# Nanobody variants against an HPr domain-containing protein

The nanobody covered a two-part surface on an HPr domain-containing protein from Bacteria candidate phyla. A strand and an adjoining loop offered backbone hydrogen bonds, acidic side chains and a valine, while a helix presented a largely nonpolar patch of methionine, leucine and threonine.

Target sequence: MIREKITILNENGLHALPASRFVRLAEKFKSDVTIAKDDVEVSGKSIMGILTLACEKGSKVVLTTSGDDEEKAMNALRKILEGQD

Starting nanobody: EVQLVESGGGLVKPGGSLRLSCAASGFTFSSYSMAWFRQAPGKEREFVSAILPDGSTAYARSVKGRFTISRDNAKNSLYLQMNSLRAEDTAVYYCAAVLNFILLLRPEAQEYWGQGTLVTVSS

Predicted complex (target, then binder):
């Protein structure tokens, strides 16, 4: 299990397009993926769950990946949160 | 008339389990995001868990791994399975509903509330 505190640097936060890209990428990994904000945790594989967190640029989240491919999942998903679309 | 009626609260020892139920009527249950909130004596109402129309769930970090939310749309019912109960779980537990799932985590934005069911975790 890998757990990282990440500040969202994506200009659009984790809204529609970035959230969709995040979920599609997360679904390619066998690891469980969770994302938490303000001590509320949702599945990183649920588009509706992610949208309820209302993450914006500058939001601090805790990303957790757990499974055989947890390192690859963390690295890929972090790039979405810290990069562009 | 919309109604949410909680049941299943009671007194339980630490480490014990309880299952809460919430019976809903008067709205299209399957379209609503459903949530449990709780309020301990002297504290503000806080989010516990929610289940969205697509079946995805959210949990407060303090209950993750111990509590499981579920819904049965055919029975218009919401459930909370509470395991490994601790003294700090003592509170009145409320069933709540909101159509706009973006507002799910905001107590003040919930459209409907139940009356609450008391859970006491004590030796």
């Amino acid at each position: 299990m890998i757990r990282e505190k990440i500040t969202i640097l994506n200009e659009n936060g984790l809204h529609a397009l970035p959230a969709s890209r995040f979920v599609r990428l997360a679904e390619k990994f066998k690891s469980d993926v969770t994302i938490a904000k303000d001590d509320v945790e949702v599945s990183g594989k649920s588009i509706m769950g992610i949208l309820t967190l209302a993450c914006e640029k500058g939001s601090k989240v805790v990303l957790t990946t757990s499974g055989d491919d947890e390192e690859k999942a963390m690295n890929a998903l972090r790039k979405i949160l810290e990069g562009q679309d | 008339e919309v109604q949410l009626v909680e049941s299943g609260g009671g007194l339980v020892k630490p480490g014990g389990s309880l299952r809460l139920s919430c019976a809903a009527s008067g709205f299209t249950f399957s379209s609503y995001s459903m949530a449990w909130f709780r309020q301990a004596p002297g504290k503000e109402r806080e989010f516990v868990s929610a289940i969205l129309p697509d079946g995805s769930t959210a949990y407060a970090r303090s209950v993750k791994g111990r509590f499981t939310i579920s819904r049965d749309n055919a029975k218009n019912s919401l459930y909370l399975q509470m395991n490994s109960l601790r003294a700090e779980d003592t509170a009145v537990y409320y069933c709540a509903a909101v159509l706009n799932f973006i507002l799910l985590l905001r107590p003040e934005a919930q459209e409907y509330w139940g009356q609450g069911t008391l859970v006491t975790v004590s030796s």

Numbering ran sequentially along each chain, without an antibody scheme. Every structure and binding outcome came from prediction, and none was measured.

Along the strand and loop, binder Tyr59 and Arg61 made backbone hydrogen bonds to target Glu41 and Asp39, respectively. Binder Arg61 and Lys64 formed salt bridges with target Glu41, while binder Phe47 and Leu105 lay against target Val40. The binder's CDR2 and CDR3 loops covered the helix. This design was the first incumbent, the running best from which each variant was made and against which it was judged.

## Phenylalanine 101 to leucine, isoleucine 102 to leucine

These CDR3 edits were predicted to weaken binding. Binder Phe101 had spanned target Met48, Leu51 and Thr52, with binder Ile102 also touching Leu51. A leucine may have covered less helix than the aromatic ring, but the variant could not be placed reliably.

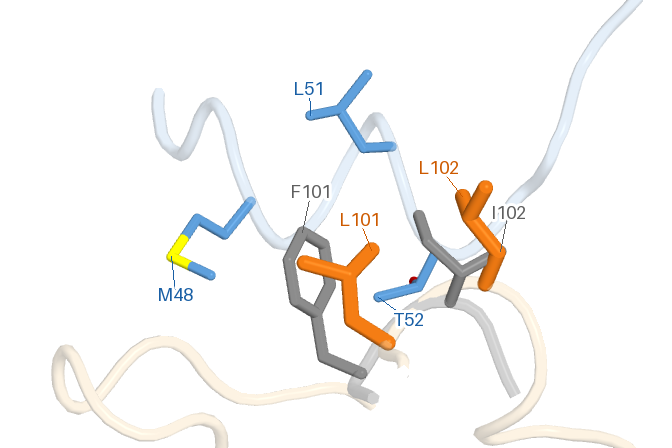
Phenylalanine 101 to leucine and isoleucine 102 to leucine, with old side chains gray, new ones orange, and target Met48, Leu51 and Thr52 blue. In every panel, a dashed line is a polar contact in that particular model; a bond that most other predictions lack is treated as absent in the text.

## Alanine 58 to aspartate, isoleucine 102 to leucine, leucine 105 to tyrosine

Predicted binding weakened sharply. Binder Ala58, in CDR2, had grazed target Val40, Glu41 and Val42, so aspartate may have brought like charges together. Tyrosine also added bulk where binder Leu105 had met Val40. The new contacts remained uncertain.

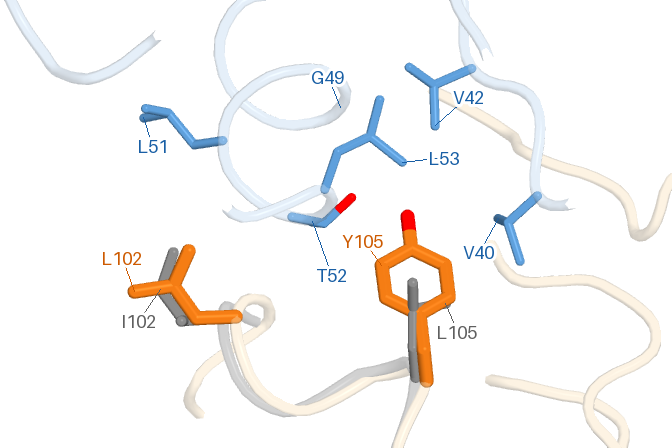
Isoleucine 102 to leucine and leucine 105 to tyrosine, overlaid on the incumbent's pose near target Val40, Leu51 and Thr52.

## Serine 33 to asparagine, isoleucine 102 to leucine, glutamate 111 to alanine

This variant was predicted to weaken binding. Neither Ser33 in CDR1 nor Glu111 in CDR3 had consistently touched the target, and leucine preserved the nonpolar character facing target Leu51. No dependable pose emerged, and the old contacts did not explain the loss.

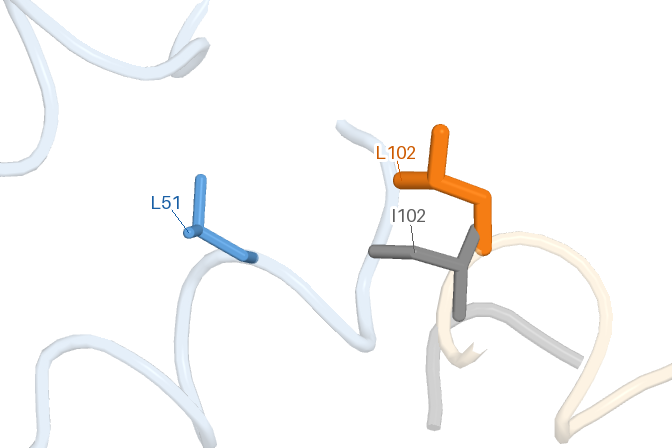
Isoleucine 102 to leucine beside target Leu51.

## Threonine 57 to valine, alanine 58 to valine

These CDR2 edits left predicted binding essentially unchanged. Binder Val58 settled against target Val42, while Val57 gave up threonine's faint contact with the strand. Binder Arg61 gained contact with target Val40, but binder Lys64 stopped packing against target Glu41. The changes may have offset one another, and neither edit was kept.

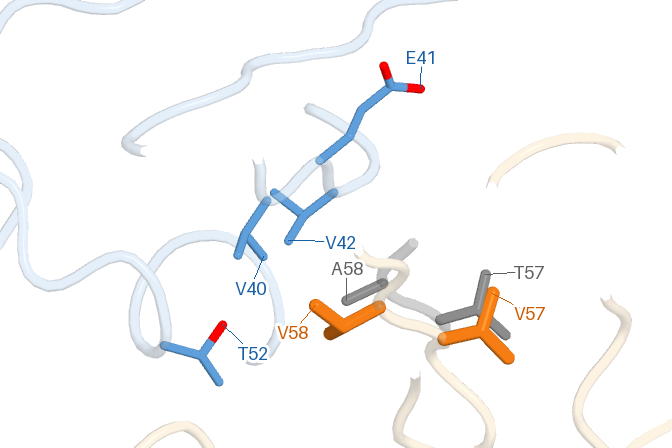
Threonine 57 to valine and alanine 58 to valine near target Val40, Glu41 and Val42.

## Serine 56 to aspartate, alanine 58 to phenylalanine, phenylalanine 101 to tyrosine

The combination was predicted to weaken binding greatly. In CDR2, Ser56 had hydrogen-bonded to target Ser46. Charge there, a ring beside the strand at binder position 58, or a hydroxyl facing the helix at 101 could each have hurt. Without a credible pose, the cause stayed open.

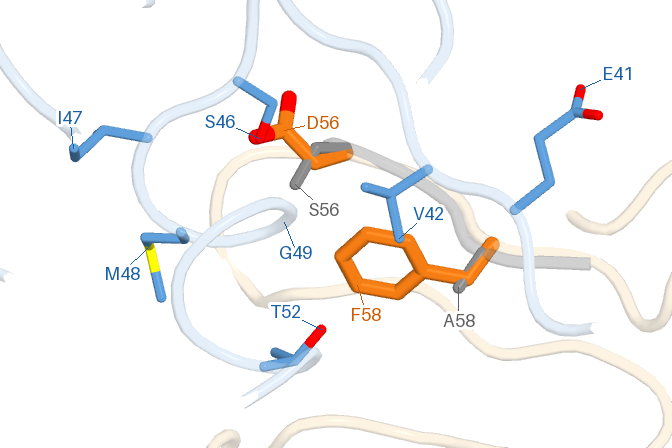
Serine 56 to aspartate and alanine 58 to phenylalanine, overlaid on the incumbent's pose near target Val42, Ser46 and Gly49.

## Aspartate 54 to asparagine, tyrosine 59 to tryptophan, phenylalanine 101 to threonine

Weaker binding was predicted. Binder Asp54 and Phe101 had both touched target Met48, and a small, polar threonine probably could not replace the ring's broad surface. Tryptophan could in principle retain binder Tyr59's backbone bond, but the variant's placement was too uncertain to tell.

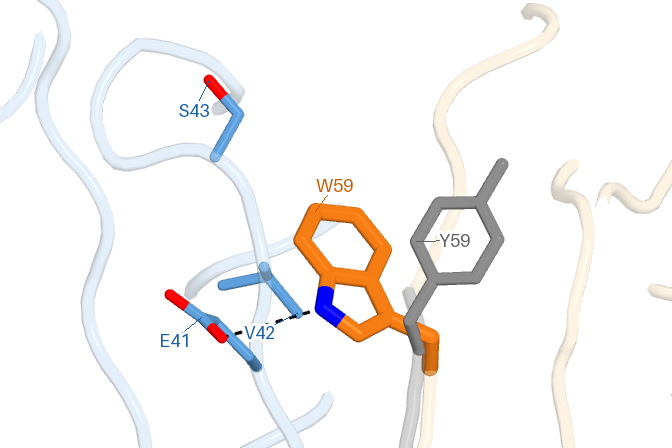
Tyrosine 59 to tryptophan beside target Glu41, Val42 and Ser43.

## Phenylalanine 101 to leucine, leucine 105 to tyrosine

This pair was predicted to weaken binding. It shrank the CDR3 side chain on the helix and put a larger, more polar one opposite target Val40. Either edit might have spoiled a nonpolar fit, although no trustworthy complex was available to show it.

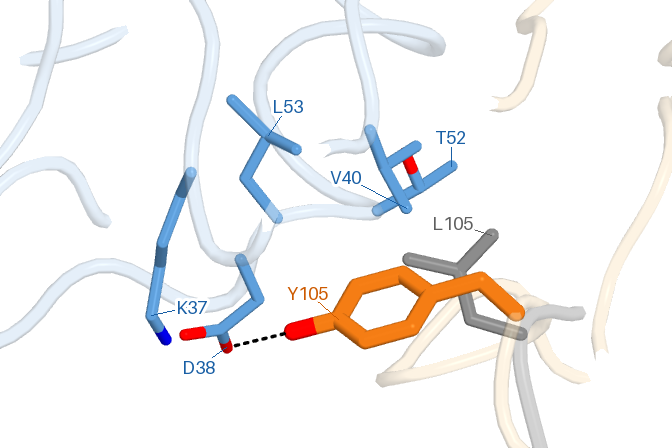
Leucine 105 to tyrosine near target Val40, Thr52 and Leu53.

## Proline 53 to glutamine, serine 56 to arginine, tyrosine 59 to aspartate

A large weakening was predicted for these CDR2 edits. Binder Pro53 had only brushed target Met48. Arginine was perhaps too long to reproduce serine's hydrogen bond to target Ser46, and aspartate may have repelled target Glu41. The new arrangement was unresolved.

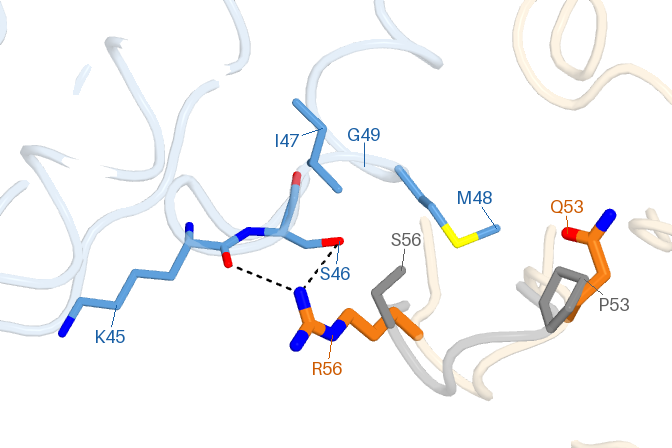
Proline 53 to glutamine and serine 56 to arginine near target Lys45, Ser46 and Met48.

## Aspartate 54 to phenylalanine, leucine 105 to asparagine

Binding was predicted to weaken substantially. Phenylalanine could suit target Met48 chemically, but may not have fitted where the short CDR2 aspartate had been. Asparagine offered a polar amide where binder Leu105 had covered target Val40. Both explanations were tentative, as the variant lacked a reliable pose.

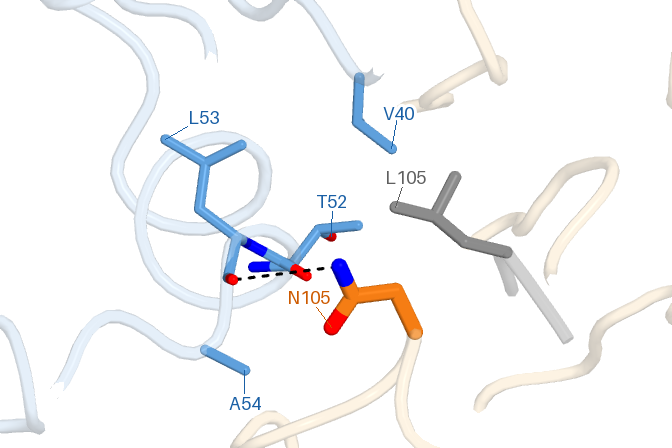
Leucine 105 to asparagine near target Val40, Thr52 and Leu53.

## Serine 56 to asparagine, alanine 58 to lysine, tyrosine 59 to phenylalanine

These edits were predicted to weaken binding severely. Binder Tyr59 had bonded through its backbone, so losing its hydroxyl seemed mild. A disturbed bond to target Ser46, or a long, charged lysine crowding the strand, seemed likelier causes, though the new contacts could not be established.

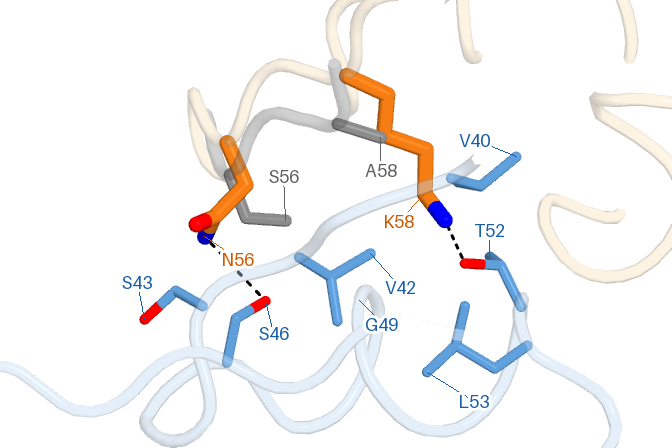
Serine 56 to asparagine and alanine 58 to lysine near target Val42, Ser46 and Thr52.

## Aspartate 54 to tryptophan, tyrosine 59 to valine, isoleucine 102 to tryptophan

The prediction was for much weaker binding. Binder Asp54 and Ile102 had rested on target Met48 and Leu51, respectively, and bulky indoles may have crowded that helix. Valine also removed a ring beside the strand. The variant's position on the target remained unclear.

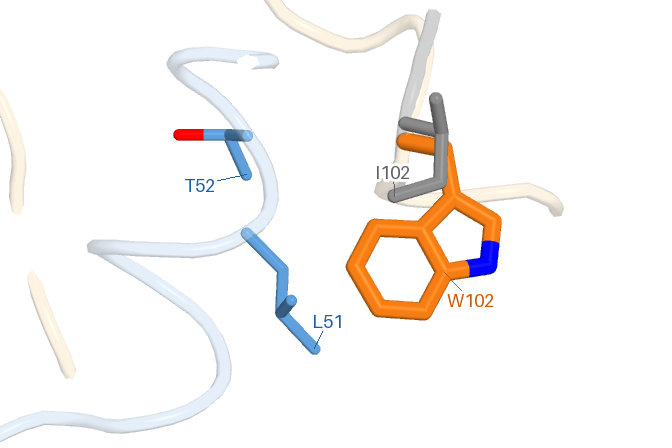
Isoleucine 102 to tryptophan, overlaid on the incumbent's pose beside target Leu51 and Thr52.

## Leucine 52 to glutamine, aspartate 54 to isoleucine, leucine 105 to tyrosine

Together these were predicted to weaken binding greatly. Binder Leu52 and Asp54 had both met target Met48 from CDR2, and the edits reversed their polar and nonpolar characters. That reversal, or tyrosine opposite target Val40, may have disrupted packing, but no convincing pose was obtained.

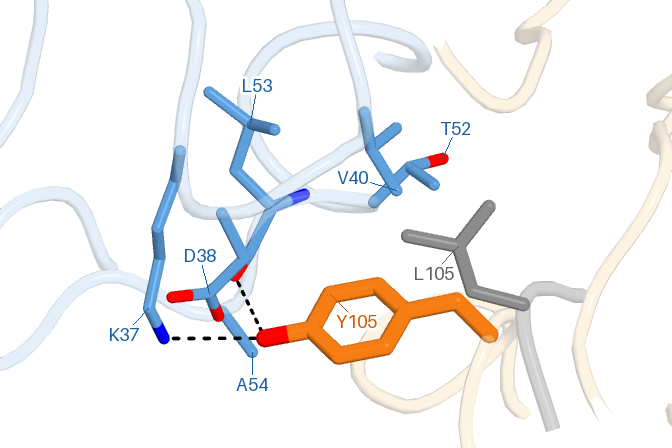
Leucine 105 to tyrosine near target Asp38, Val40 and Thr52.

## Proline 53 to threonine, isoleucine 102 to leucine

This pair was predicted to strengthen binding, and the variant replaced the starting design as incumbent. Binder Thr53 still only grazed target Met48, and binder Leu102 still lay against target Leu51, so the contacts did not explain the gain. Removing proline may have relaxed CDR2, or leucine's branching may have fitted better. Leu102 had also appeared in variants with weaker predicted binding, but never alone, leaving its own effect unknown.

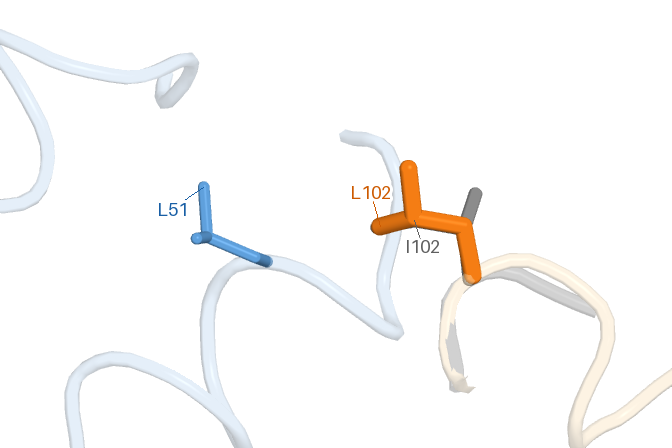
Isoleucine 102 to leucine beside target Leu51.

## Serine 31 to aspartate, leucine 99 to arginine, leucine 104 to valine

Predicted binding strengthened greatly, and all three edits joined the incumbent. Binder Leu104 had hardly reached target Thr52, whereas Val104 packed against it, as did its neighbour Leu105. The shorter side chain may have let CDR3 sit closer to the helix. Asp31 in CDR1 and Arg99 in CDR3, like their predecessors, made no lasting target contact, but could have acted indirectly, so valine could not take sole credit.

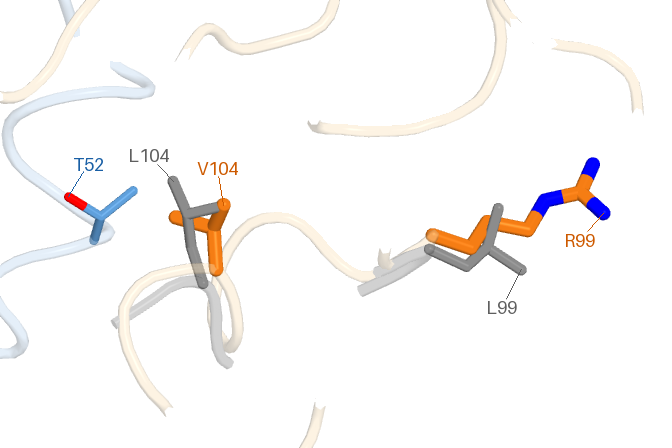
Leucine 104 to valine and leucine 99 to arginine, shown with target Thr52.

## Serine 56 to proline, tyrosine 59 to tryptophan, leucine 105 to valine

Against the new incumbent, these edits were predicted to weaken binding. Binder Trp59 kept the backbone bond to target Glu41, added another hydrogen bond to it, and packed against Glu41 and Val42. However, binder Pro56, lacking a hydroxyl, lost the bond to target Ser46, and binder Val105 retained target Val40 but no longer reached Thr52. Framework Arg61 also lost its salt bridge to Glu41. The losses apparently outweighed the gains.

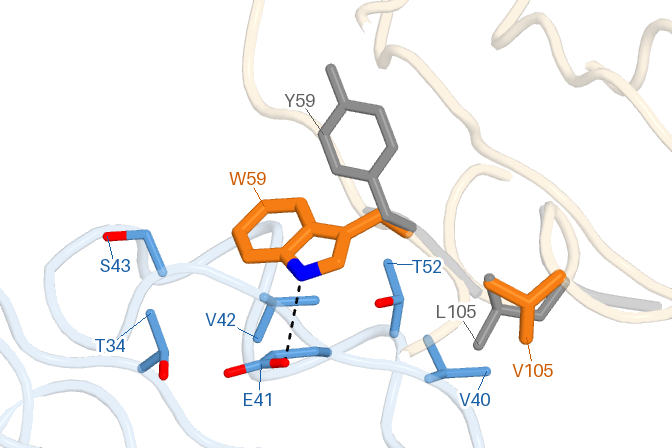
Tyrosine 59 to tryptophan and leucine 105 to valine near target Val40, Glu41, Val42 and Thr52.

## Aspartate 54 to tyrosine, serine 56 to arginine

Far weaker binding was predicted. The short CDR2 side chains had met target Met48 and Ser46, and their large replacements may have lacked room at the start of the helix. The complex could not be modelled with confidence.

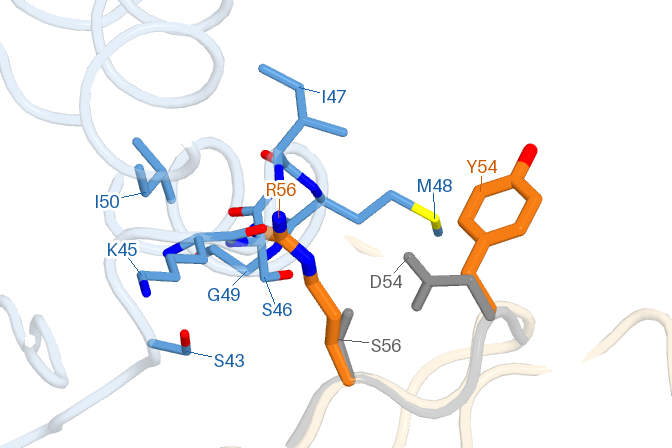
Aspartate 54 to tyrosine and serine 56 to arginine, overlaid on the incumbent's pose near target Lys45, Ser46 and Met48.

## Asparagine 100 to aspartate, leucine 103 to lysine, proline 107 to valine

These CDR3 edits were predicted to weaken binding sharply. None of the positions touched the target steadily, before or after. Yet binder Leu105 lost contact with target Thr52, and binder Arg61 switched its salt bridge from target Glu41 to Asp39. New charges or the loss of proline may have reshaped the loop and shifted the interface.

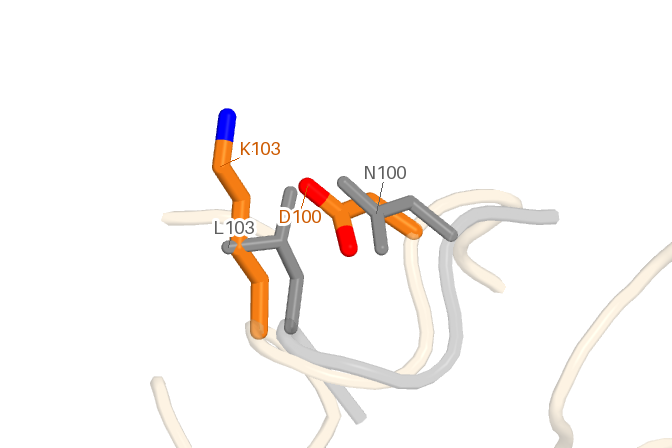
Asparagine 100 to aspartate and leucine 103 to lysine, with no target residue near enough to draw.

## The final design and the target's preferences

The best design carried serine 31 to aspartate, proline 53 to threonine, leucine 99 to arginine, isoleucine 102 to leucine and leucine 104 to valine. Together they were predicted to strengthen binding greatly over the start, with moderate confidence in the modelled interface.

Final nanobody: EVQLVESGGGLVKPGGSLRLSCAASGFTFSDYSMAWFRQAPGKEREFVSAILTDGSTAYARSVKGRFTISRDNAKNSLYLQMNSLRAEDTAVYYCAAVRNFLLVLRPEAQEYWGQGTLVTVSS

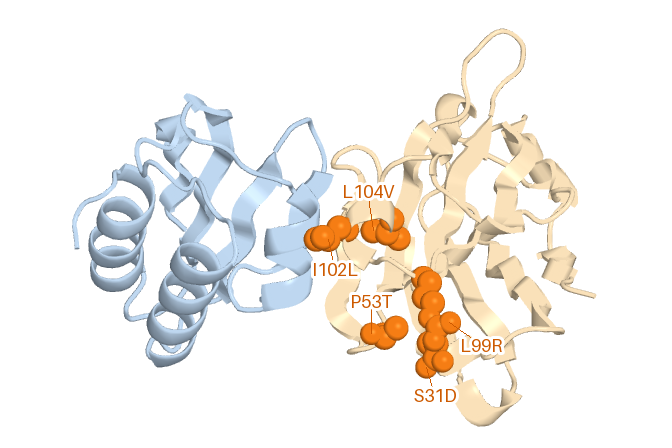
The final complex, with the target pale blue, the binder pale orange and side chains that differ from the start as orange spheres.

On the helix, the predictions favored closely fitted, mostly nonpolar packing: binder Leu52 and a short Asp54 against target Met48, aromatic Phe101 across target Met48, Leu51 and Thr52, and aliphatic Leu102 on target Leu51. A compact Val104 met target Thr52, while binder Leu105 bridged target Thr52 and Val40. Elsewhere, the favored design kept binder Phe47 on target Val40, a small Ser56 bonded to target Ser46, backbone bonds from binder Tyr59 and Arg61, and the positive charges of Arg61 and Lys64 beside target Glu41.

The predictions disfavored combinations that enlarged binder positions 54 or 56, put charge or a ring at 58, replaced Phe101 or Leu105, or altered CDR3 positions 100, 103 and 107 together. Because every variant carried several edits, these preferences applied more firmly to combinations than to any single residue.